Antibody Fv design against a SprT-like domain-containing protein

The target, a SprT-like domain-containing protein from a marine sediment metagenome: MKLTKEQKWLRTIRWLRRNFPSNLPTRIRSERMKDCGDTTYFEKMENFRICIRKSQSLDSKLDTLLHEYAHYLTWFGAESEIKDHGSEWGITYAKIYRTFLEWDFGRSK

The starting antibody Fv: VH: EVQLQESGAELMKPGASVKISCKATGYLFPFDYIEWIKQRPGHSLEWIGEINIAIGHTYYNEKVKGKVTFTADASSNTAYMQLSSLTSEDSAVYYCARDNDLDIYWGQGTTLTVSS VL: DIELTQSPATLSVTPGDSVSLSCRASQSVDSYLHWYQQKSHESPRLLIKYASSLESGIPSRFSGSGSGTDFTLSINSVETEDFGVYFCQQLDPLPQTFGGGTKLDIK

Predicted complex (target, then binder):
């Protein structure tokens, strides 16, 4: 019953991929970096990389992960604007976050 | 609490088809997966695939392509696995398991015997 | 597909002995690995989640370790109720796969 922070991180990644899938592959890493997280698309490889700063609390890492995953899901969305934090991203992030809370709350019951 | 009840044992002839059910009782959260696992006597466990009952997404082990079809009835919280063109190699215990990335619960198993 | 190789195939011990069971993956599976015990005519019983997290209701004499490709299930002071077959399962990437099992027998 005692999951480490790394185990909680890994199960959340698996949950996220299974419940919010995409047809484009992505790698998700926790590594040393200055920003809290980033999402990058590699056109030649046709894949994504999501990096989350290792030096954060688990709650911060998870929140950042959900934030960056929403960028991944909406990268080629209907909005043609240059800015990545449009309404489509915001709606997607809110959906992911609410569903995550339901899943995480169900764990404690 | 979640419990999984599988359908009863089946005795089938080669070439027939069979449909095994897995009924979940208790509350299922959205985006739950039902895993299907095969175990032949004296052998290890073989993952057949999975279905998300709420949205119908499926993934099949390539080794069972064309043999197995998953369906679900969300209103009855029941998942189904159909096996076609049965052979003696299909004789096994078939388990369903609920895996929501937090916990995993197993059904009691359904024994399938394929005999001429 | 990820191949999981368990060793030894059979291990004979006396109650009170301590044992370690090995599971090796053909490629890294991070810590996406579970351990099960199965007794004759029963469903598998989950022992360890995510390589090292003890499942609720499982005795503390069971422990798991490892990540990547090399995993170990340890049983300190084996009891008569512990005899049976032990399997490892990798959960990601798909397809999921199981090891061939280790049979723990009474010497």
């Amino acid at each position: 019953m005692k999951l480490t922070k790394e185990q909680k991180w890994l199960r959340t990644i698996r949950w996220l991929r299974r419940n919010f899938p995409s047809n484009l592959p992505t790698r998700i890493r926790s590594e040393r970096m200055k920003d809290c997280g980033d999402t990058t698309y590699f056109e030649k490889m046709e894949n994504f990389r999501i990096c989350i700063r290792k030096s954060q609390s688990l709650d911060s890492k998870l929140d950042t992960l959900l934030h960056e995953y929403a960028h991944y899901l909406t990268w080629f969305g209907a909005e043609s604007e240059i800015k990545d934090h449009g309404s489509e991203w915001g709606i997607t992030y809110a959906k992911i976050y609410r569903t995550f809370l339901e899943w995480d709350f169900g764990r404690s019951k | 609490e979640v419990q999984l009840q599988e359908s009863g044992a089946e005795l089938m002839k080669p070439g027939a088809s069979v449909k095994i059910s897995c009924k979940a009782t208790g509350y299922l959260f959205p985006f739950d997966y039902i895993e299907w696992i095969k175990q032949r006597p004296g052998h290890s466990l073989e993952w057949i695939g999975e279905i998300n009952i709420a949205i119908g997404h499926t993934y099949y082990n390539e080794k069972v392509k064309g043999k197995v079809t998953f369906t679900a009835d969300a209103s009855s919280n029941t998942a189904y696995m159909q096996l076609s063109s049965l052979t003696s190699e299909d004789s096994a215990v078939y388990y369903c398991a609920r895996d929501n990335d937090l916990d995993i619960y197993w059904g009691q198993g359904t024994t399938l015997t394929v005999s001429s | 597909d990820i191949e999981l190789t368990q060793s030894p195939a059979t291990l004979s011990v006396t109650p009170g002995d301590s044992v370690s069971l090995s599971c090796r993956a053909s490629q890294s599976v991070d810590s996406y690995l579970h351990w099960y015990q199965q007794k004759s005519h029963e469903s598998p019983r989950l022992l360890i989640k995510y390589a090292s997290s003890l499942e609720s209701g499982i005795p503390s004499r069971f422990s798991g370790s490892g990540s990547g490709t090399d995993f170990t299930l340890s049983i300190n002071s084996v009891e008569t109720e512990d005899f049976g077959v032990y399997f490892c399962q990798q959960l990601d990437p798909l397809p999921q796969t199981f090891g061939g099992g280790t049979k723990l027998d009474i010497k």

The site was largely helical and rich in arginine. Acidic VH side chains surrounded the target's Arg14 and Arg18, the third VH loop reached Arg11, Trp103 and Arg107, and VL covered Gln7 and Leu10. Binder residues are marked VH or VL, unmarked residues are the target's, and numbering is sequential along each chain. Every structure and binding outcome here was computed by a predictive model, and none was measured.

Variant 1. VL Y32D/S53R replaced a tyrosine that lay against Leu10 and Arg14, hydrogen-bonding to the Leu10 backbone, and a serine that grazed the target's N-terminus. Against the target, the pair made for a far worse predicted binder than the start. No reliable pose emerged, so the lost aromatic ring was only a suspected cause.

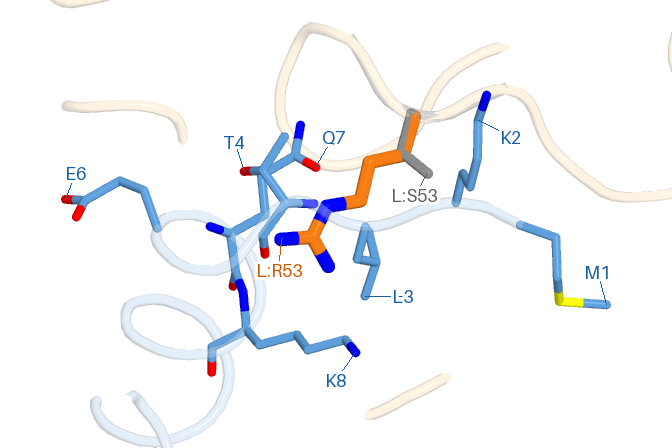
VL S53R overlaid on the earlier pose near Met1, Lys2, Leu3 and Gln7, with the old side chain gray, the new one orange and target residues blue. Here and below, any dashes link polar atoms that lie close in one sampled model; the text counts only contacts that most of the models share.

Variant 2. VH Y33W/D103S changed a tyrosine that rested on Arg18 and bonded to its backbone, plus an aspartate without a lasting contact. In a word, the prediction was better, and this became the running best. VH Trp33 stayed on Arg18 and hydrogen-bonded to Asn19, while VH Phe31 traded Asn19 for Glu102 and Trp103. The indole plausibly helped, although VH Ser103 could have acted indirectly.

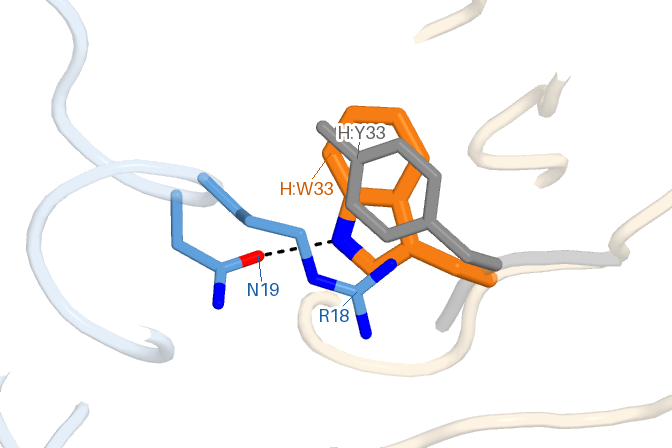
VH Y33W beside Arg18 and Asn19.

Variant 3. VH D101K with VL Q96Y altered an aspartate salt-bridged to Arg14 and Arg18, and a glutamine that brushed Arg14. Against the running best, the variant likely lost on predicted binding. The pose changed, with VH Lys101 bonding to Asn19 and VL Tyr96 to Arg18. The lysine also sat near Arg18, suggesting that repulsion had replaced attraction.

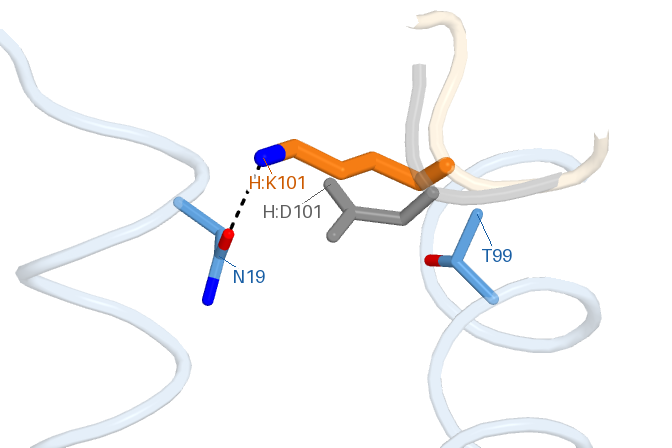
VH D101K near Asn19 and Thr99, with the old binder overlaid on the new pose.

Variant 4. VH L102A with VL S52G shortened a leucine lying against Arg11, Trp103 and Arg107, and removed a serine hydrogen-bonded to Gln7. The swaps left a weaker predicted binder. VH Ala102 kept only Arg107, and VL Gly52 hardly reached Gln7. Either loss could have accounted for the decline.

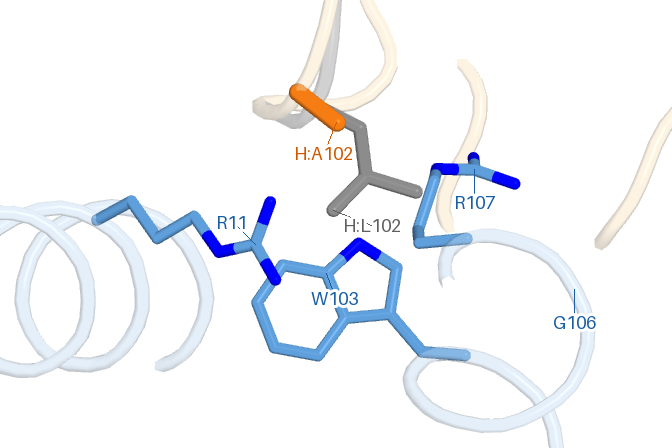
VH L102A among Arg11, Trp103 and Arg107.

Variant 5. VH L102D with VL Q96Y revisited that leucine and the glutamine at the edge of Arg14. Together they made for a better modelled binder and were carried forward. VH Asp102 formed a salt bridge with Arg11 and hydrogen bonds with Ser108, while VL Tyr96 bonded to Arg14 and Arg18. Both seemed suited to the arginine cluster, and neither could be credited alone.

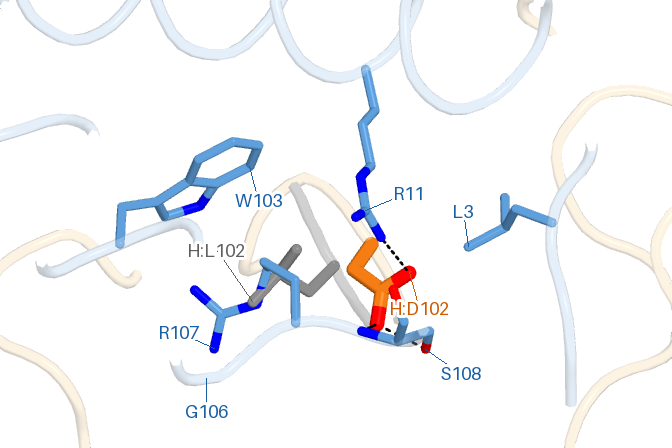
VH L102D with Arg11, Trp103, Arg107 and Ser108.

Variant 6. VH F31G with VL Y32L removed two rings, the first touching Thr99, Glu102 and Trp103, the second Leu10 and Arg14. The one-word forecast was worse. VH Gly31 made only glancing contacts, and VL Leu32 kept Leu10 but lost the backbone hydrogen bond and Arg14. Leucine probably could not supply the reach and hydroxyl of tyrosine, though the glycine may have contributed.

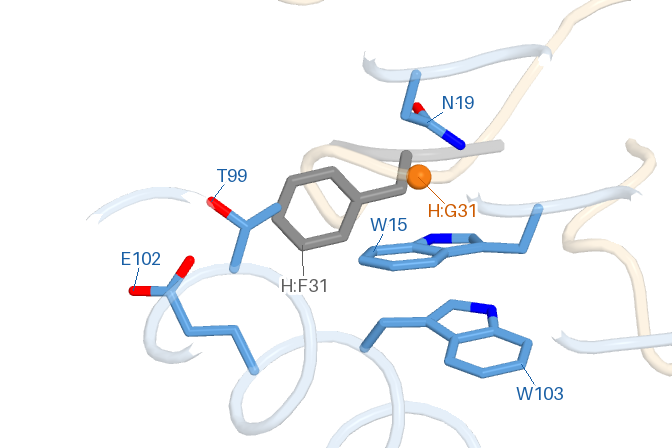
VH F31G near Thr99, Glu102 and Trp103.

Variant 7. VH F31K/D32G exchanged the same phenylalanine and its neighbour, an aspartate with no regular target partner. Against the running best, the pair likely tied on computed binding, and it was not kept. Neither new residue held a contact, which suggested that the phenylalanine's packing was dispensable.

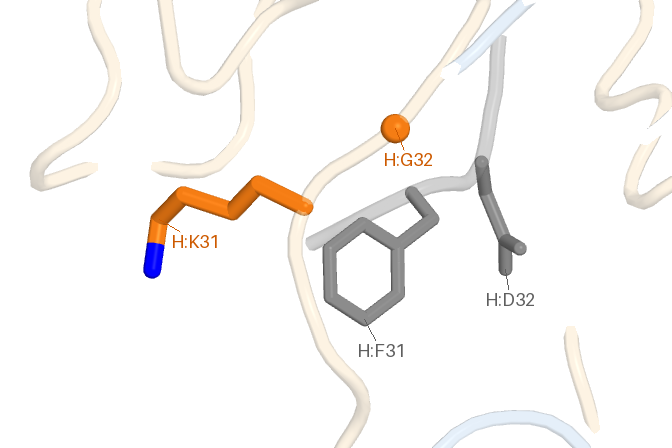
VH F31K/D32G, with the old binder overlaid on the new pose and no target residue close enough to draw.

Variant 8. VH F31N with VL Y32W put an amide in place of the ring on Thr99, Glu102 and Trp103, and enlarged the ring on Leu10 and Arg14. This left the binder far weaker in prediction. The complex could not be modelled with confidence, so no contacts showed whether the tryptophan was too bulky.

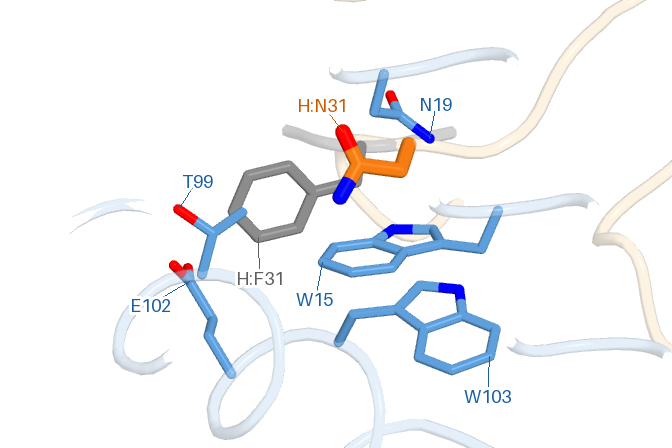
VH F31N with Trp15, Asn19, Thr99, Glu102 and Trp103.

Variant 9. VH Y59R with VL S53N changed a tyrosine skimming Arg17 and Pro21, and a serine by then bonded to the Lys2 backbone. The swaps made for essentially unchanged predicted binding and were dropped. VL Asn53 kept the bond and added Leu3, while VH Arg59 lay against the like-charged Arg18. A gain and a penalty may have cancelled.

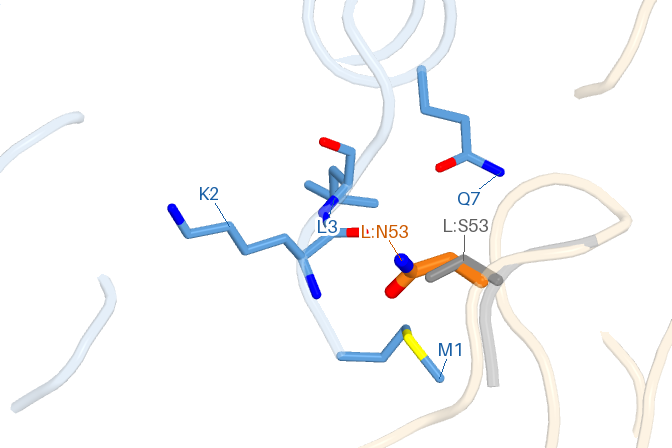
VL S53N beside Met1, Lys2, Leu3 and Gln7.

Variant 10. VH N52D came with VL Y50F/S53N/Y96D. VH Asn52 had grazed Asn19, VL Tyr50 had covered Gln7 and Arg11, VL Ser53 had bonded to Lys2, and VL Tyr96 to Arg14 and Arg18. In brief, the prediction was far worse. The Fv moved, placing VL Phe50 on Arg29 and Glu31, VL Asn53 on Arg32 and VL Asp96 in a salt bridge with Arg27. Losing both tyrosines may have undermined the original pose.

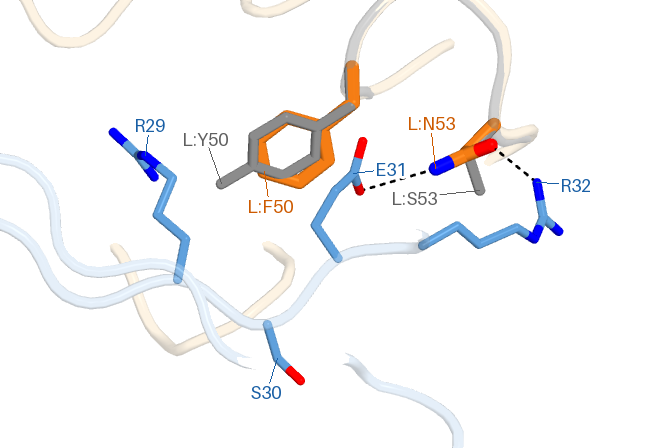
VL Y50F/S53N near Arg29, Glu31 and Arg32, with the old binder overlaid on the new pose.

Variant 11. VH D99A with VL Y50I replaced an aspartate bridging Arg14 and Arg18, and the tyrosine over Gln7 and Arg11. Against the running best, it likely lost on modelled binding, and by a wide margin. No dependable pose was available to explain this, though the missing charge and the missing ring were both plausible causes.

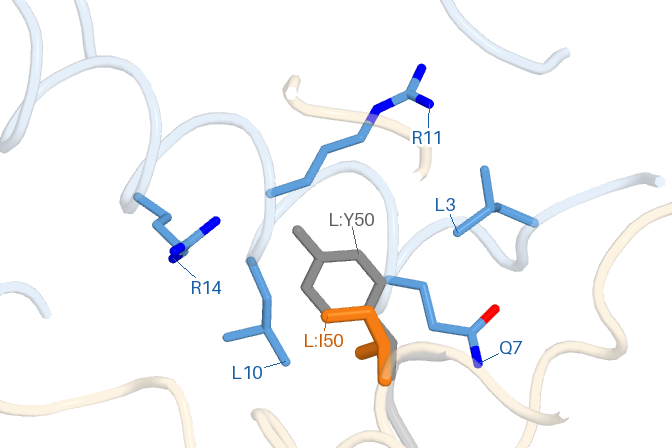
VL Y50I overlaid on the earlier pose near Gln7, Leu10 and Arg11.

Variant 12. VH F31N with VL E55I swapped the phenylalanine on Thr99, Glu102 and Trp103, and a glutamate that just reached Met1. The binder was left with weaker expected binding. VH Asn31 only brushed Asn19, VL Ile55 found no partner, and VH Asp102 lost some contact with Ser108. Since the phenylalanine had been expendable in variant 7, its lost packing did not fully explain the result.

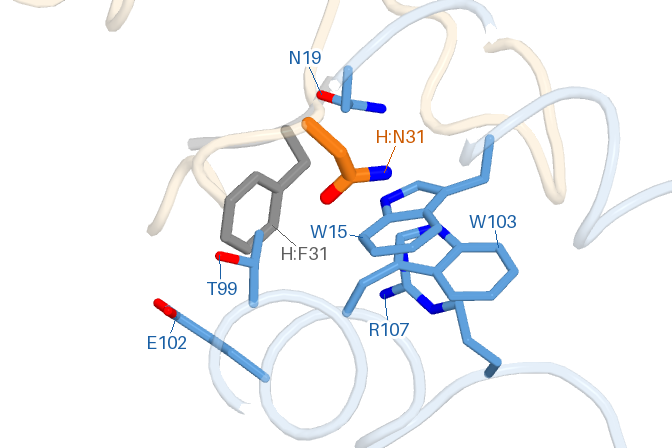
VH F31N near Asn19, Thr99, Glu102 and Trp103.

Variant 13. VH F31Y with VL Y50R added a hydroxyl to that phenylalanine and put arginine where tyrosine had met Gln7 and Arg11. The combination made for a far worse computed binder. Its placement was too uncertain to yield contacts, but a positive charge beside Arg11 was a reasonable suspect.

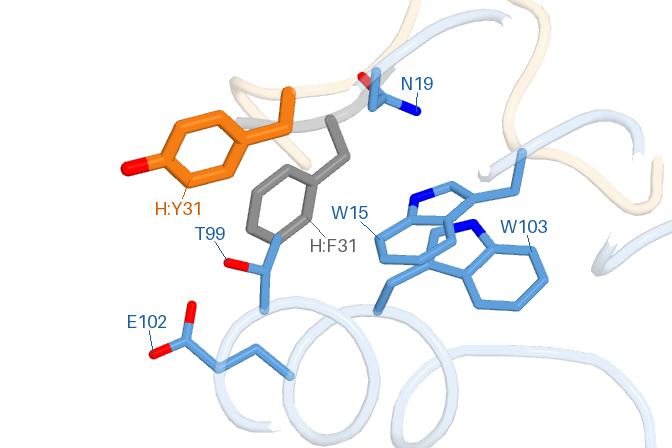
VH F31Y overlaid on the earlier pose near Thr99, Glu102 and Trp103.

Variant 14. VH F29R/N100T/D102R came with VL L54F. VH Phe29 had skimmed Glu102 and Arg107, VH Asn100 had touched Trp103 and Arg107, VH Asp102 had engaged Arg11, Arg107 and Ser108, and VL Leu54 had rested on Met1. Summed up, the forecast was much worse. VH Arg29 and VH Arg102 found backbone hydrogen bonds, but the latter sat close to Arg11, and the Ser108 bonds disappeared. Charge reversal probably contributed.

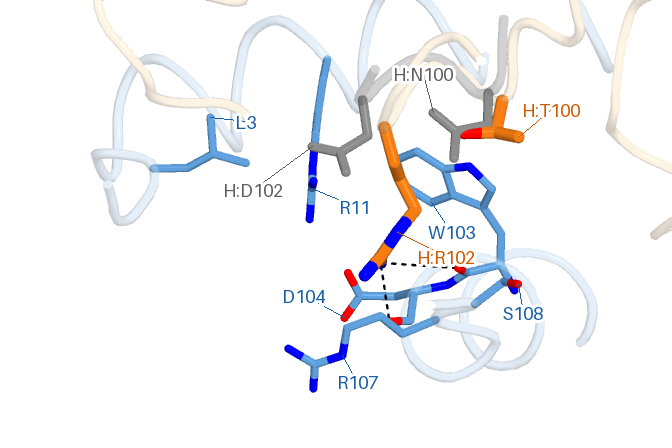
VH N100T/D102R among Arg11, Trp103, Asp104 and Ser108.

Variant 15. VH F31S/Y59W changed the ring on Thr99, Glu102 and Trp103, and the tyrosine bordering Arg17 and Pro21. It likely tied with the running best on predicted binding and was set aside. VH Ser31 hydrogen-bonded to Trp15, and VH Trp59 scarcely met Pro21. Both positions again appeared tolerant.

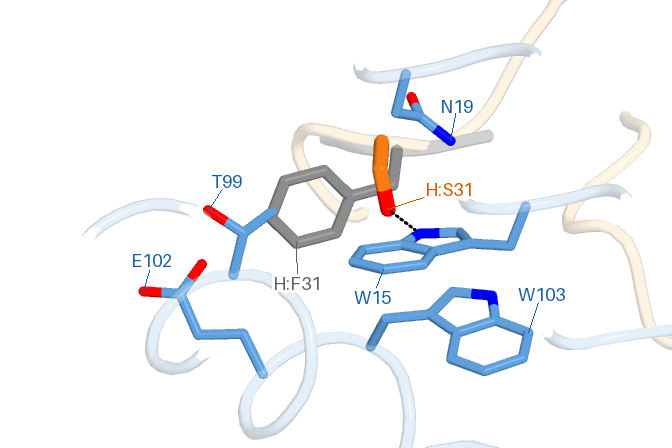
VH F31S with Trp15, Asn19 and Trp103.

Variant 16. VH P30S/H57I came with VL S31G/S53A. Neither VH residue had a persistent contact, while VL Ser31 had grazed Leu10 and VL Ser53 had bonded to the Lys2 backbone. The swaps left a stronger predicted binder, which became the running best. VH Ile57 settled against Pro21 and VL Ala53 against Leu3. Hydrophobic contact at the rim may have helped, though no swap was isolated.

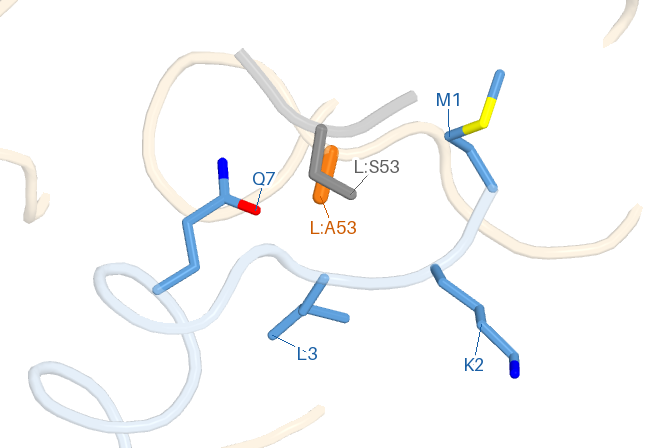
VL S53A beside Met1, Lys2, Leu3 and Gln7.

Variant 17. VH D101N/D102Y with VL G31L/Y32I replaced the aspartates paired with Arg14, Arg18 and Arg11, a glycine near Leu10, and the tyrosine on Leu10 and Arg14. The set made for a worse modelled binder. VH Asn101 bonded to Arg18, VH Tyr102 lay on Arg11 and Arg107, VL Leu31 reached Glu6 and Leu10, and VL Ile32 kept only Arg14. These contacts apparently did not repay the lost salt bridges and tyrosine hydrogen bond.

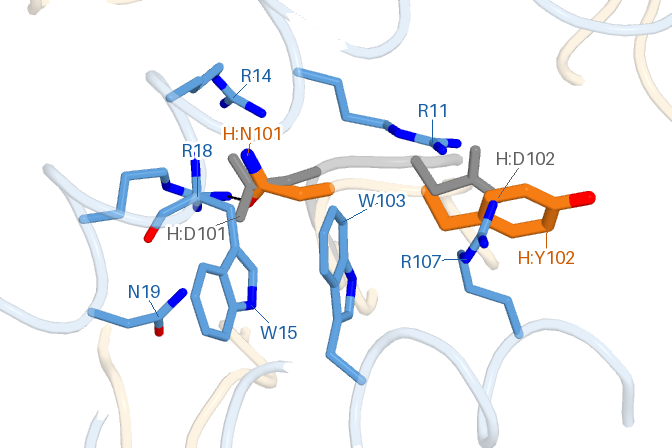
VH D101N/D102Y among Arg11, Arg14, Arg18 and Arg107.

Variant 18. VH W33F/D101Y changed the tryptophan on Arg18 and Asn19, and the aspartate that touched Trp15 and bridged Arg14 and Arg18. In a word, the prediction was worse. VH Phe33 kept Arg18 but lost the Asn19 bond. VH Tyr101 bonded to Asn19 and spread across Arg11, Arg14, Trp15, Arg18 and Trp103, yet broad packing seemed a poor substitute for charge.

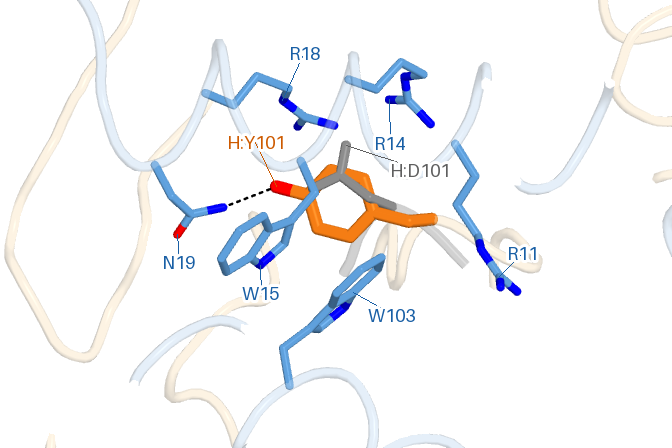
VH D101Y with Arg11, Arg14, Trp15, Arg18 and Asn19.

The best design overall was variant 16, carrying VH P30S/Y33W/H57I/L102D/D103S and VL S31G/S53A/Q96Y. It was predicted to bind far better than the start, with a confidently modelled interface.

Its sequence: VH: EVQLQESGAELMKPGASVKISCKATGYLFSFDWIEWIKQRPGHSLEWIGEINIAIGITYYNEKVKGKVTFTADASSNTAYMQLSSLTSEDSAVYYCARDNDDSIYWGQGTTLTVSS VL: DIELTQSPATLSVTPGDSVSLSCRASQSVDGYLHWYQQKSHESPRLLIKYASALESGIPSRFSGSGSGTDFTLSINSVETEDFGVYFCQQLDPLPYTFGGGTKLDIK

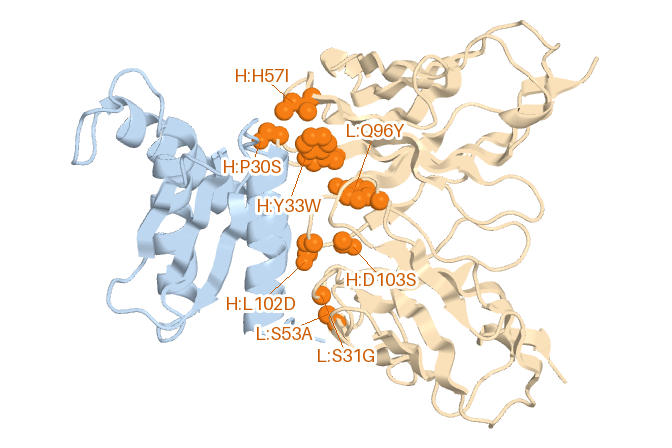
The final complex, with the target pale blue, the binder pale orange and side chains that differ from the start as orange spheres.

The predictions favored an acidic centre facing the arginines: VH Asp99 and VH Asp101 on Arg14 and Arg18, VH Glu35 and VH Glu50 (neither varied) on Arg18, and VH Asp102 on Arg11. Around it they preferred polar aromatics, namely VH Trp33 at Arg18 and Asn19, VL Tyr32 at Leu10 and Arg14, VL Tyr50 at Gln7 and Arg11, and VL Tyr96 at Arg14. Nonpolar VH Ile57 and VL Ala53 appeared to suit Pro21 and Leu3 at the rim, while VH positions 31 and 59 allowed some variety. Because swaps always came in groups, each preference remained an inference. The predictions argued against neutralising or reversing the central aspartates and against replacing VL Tyr32 or VL Tyr50, since every variant that did so fared worse.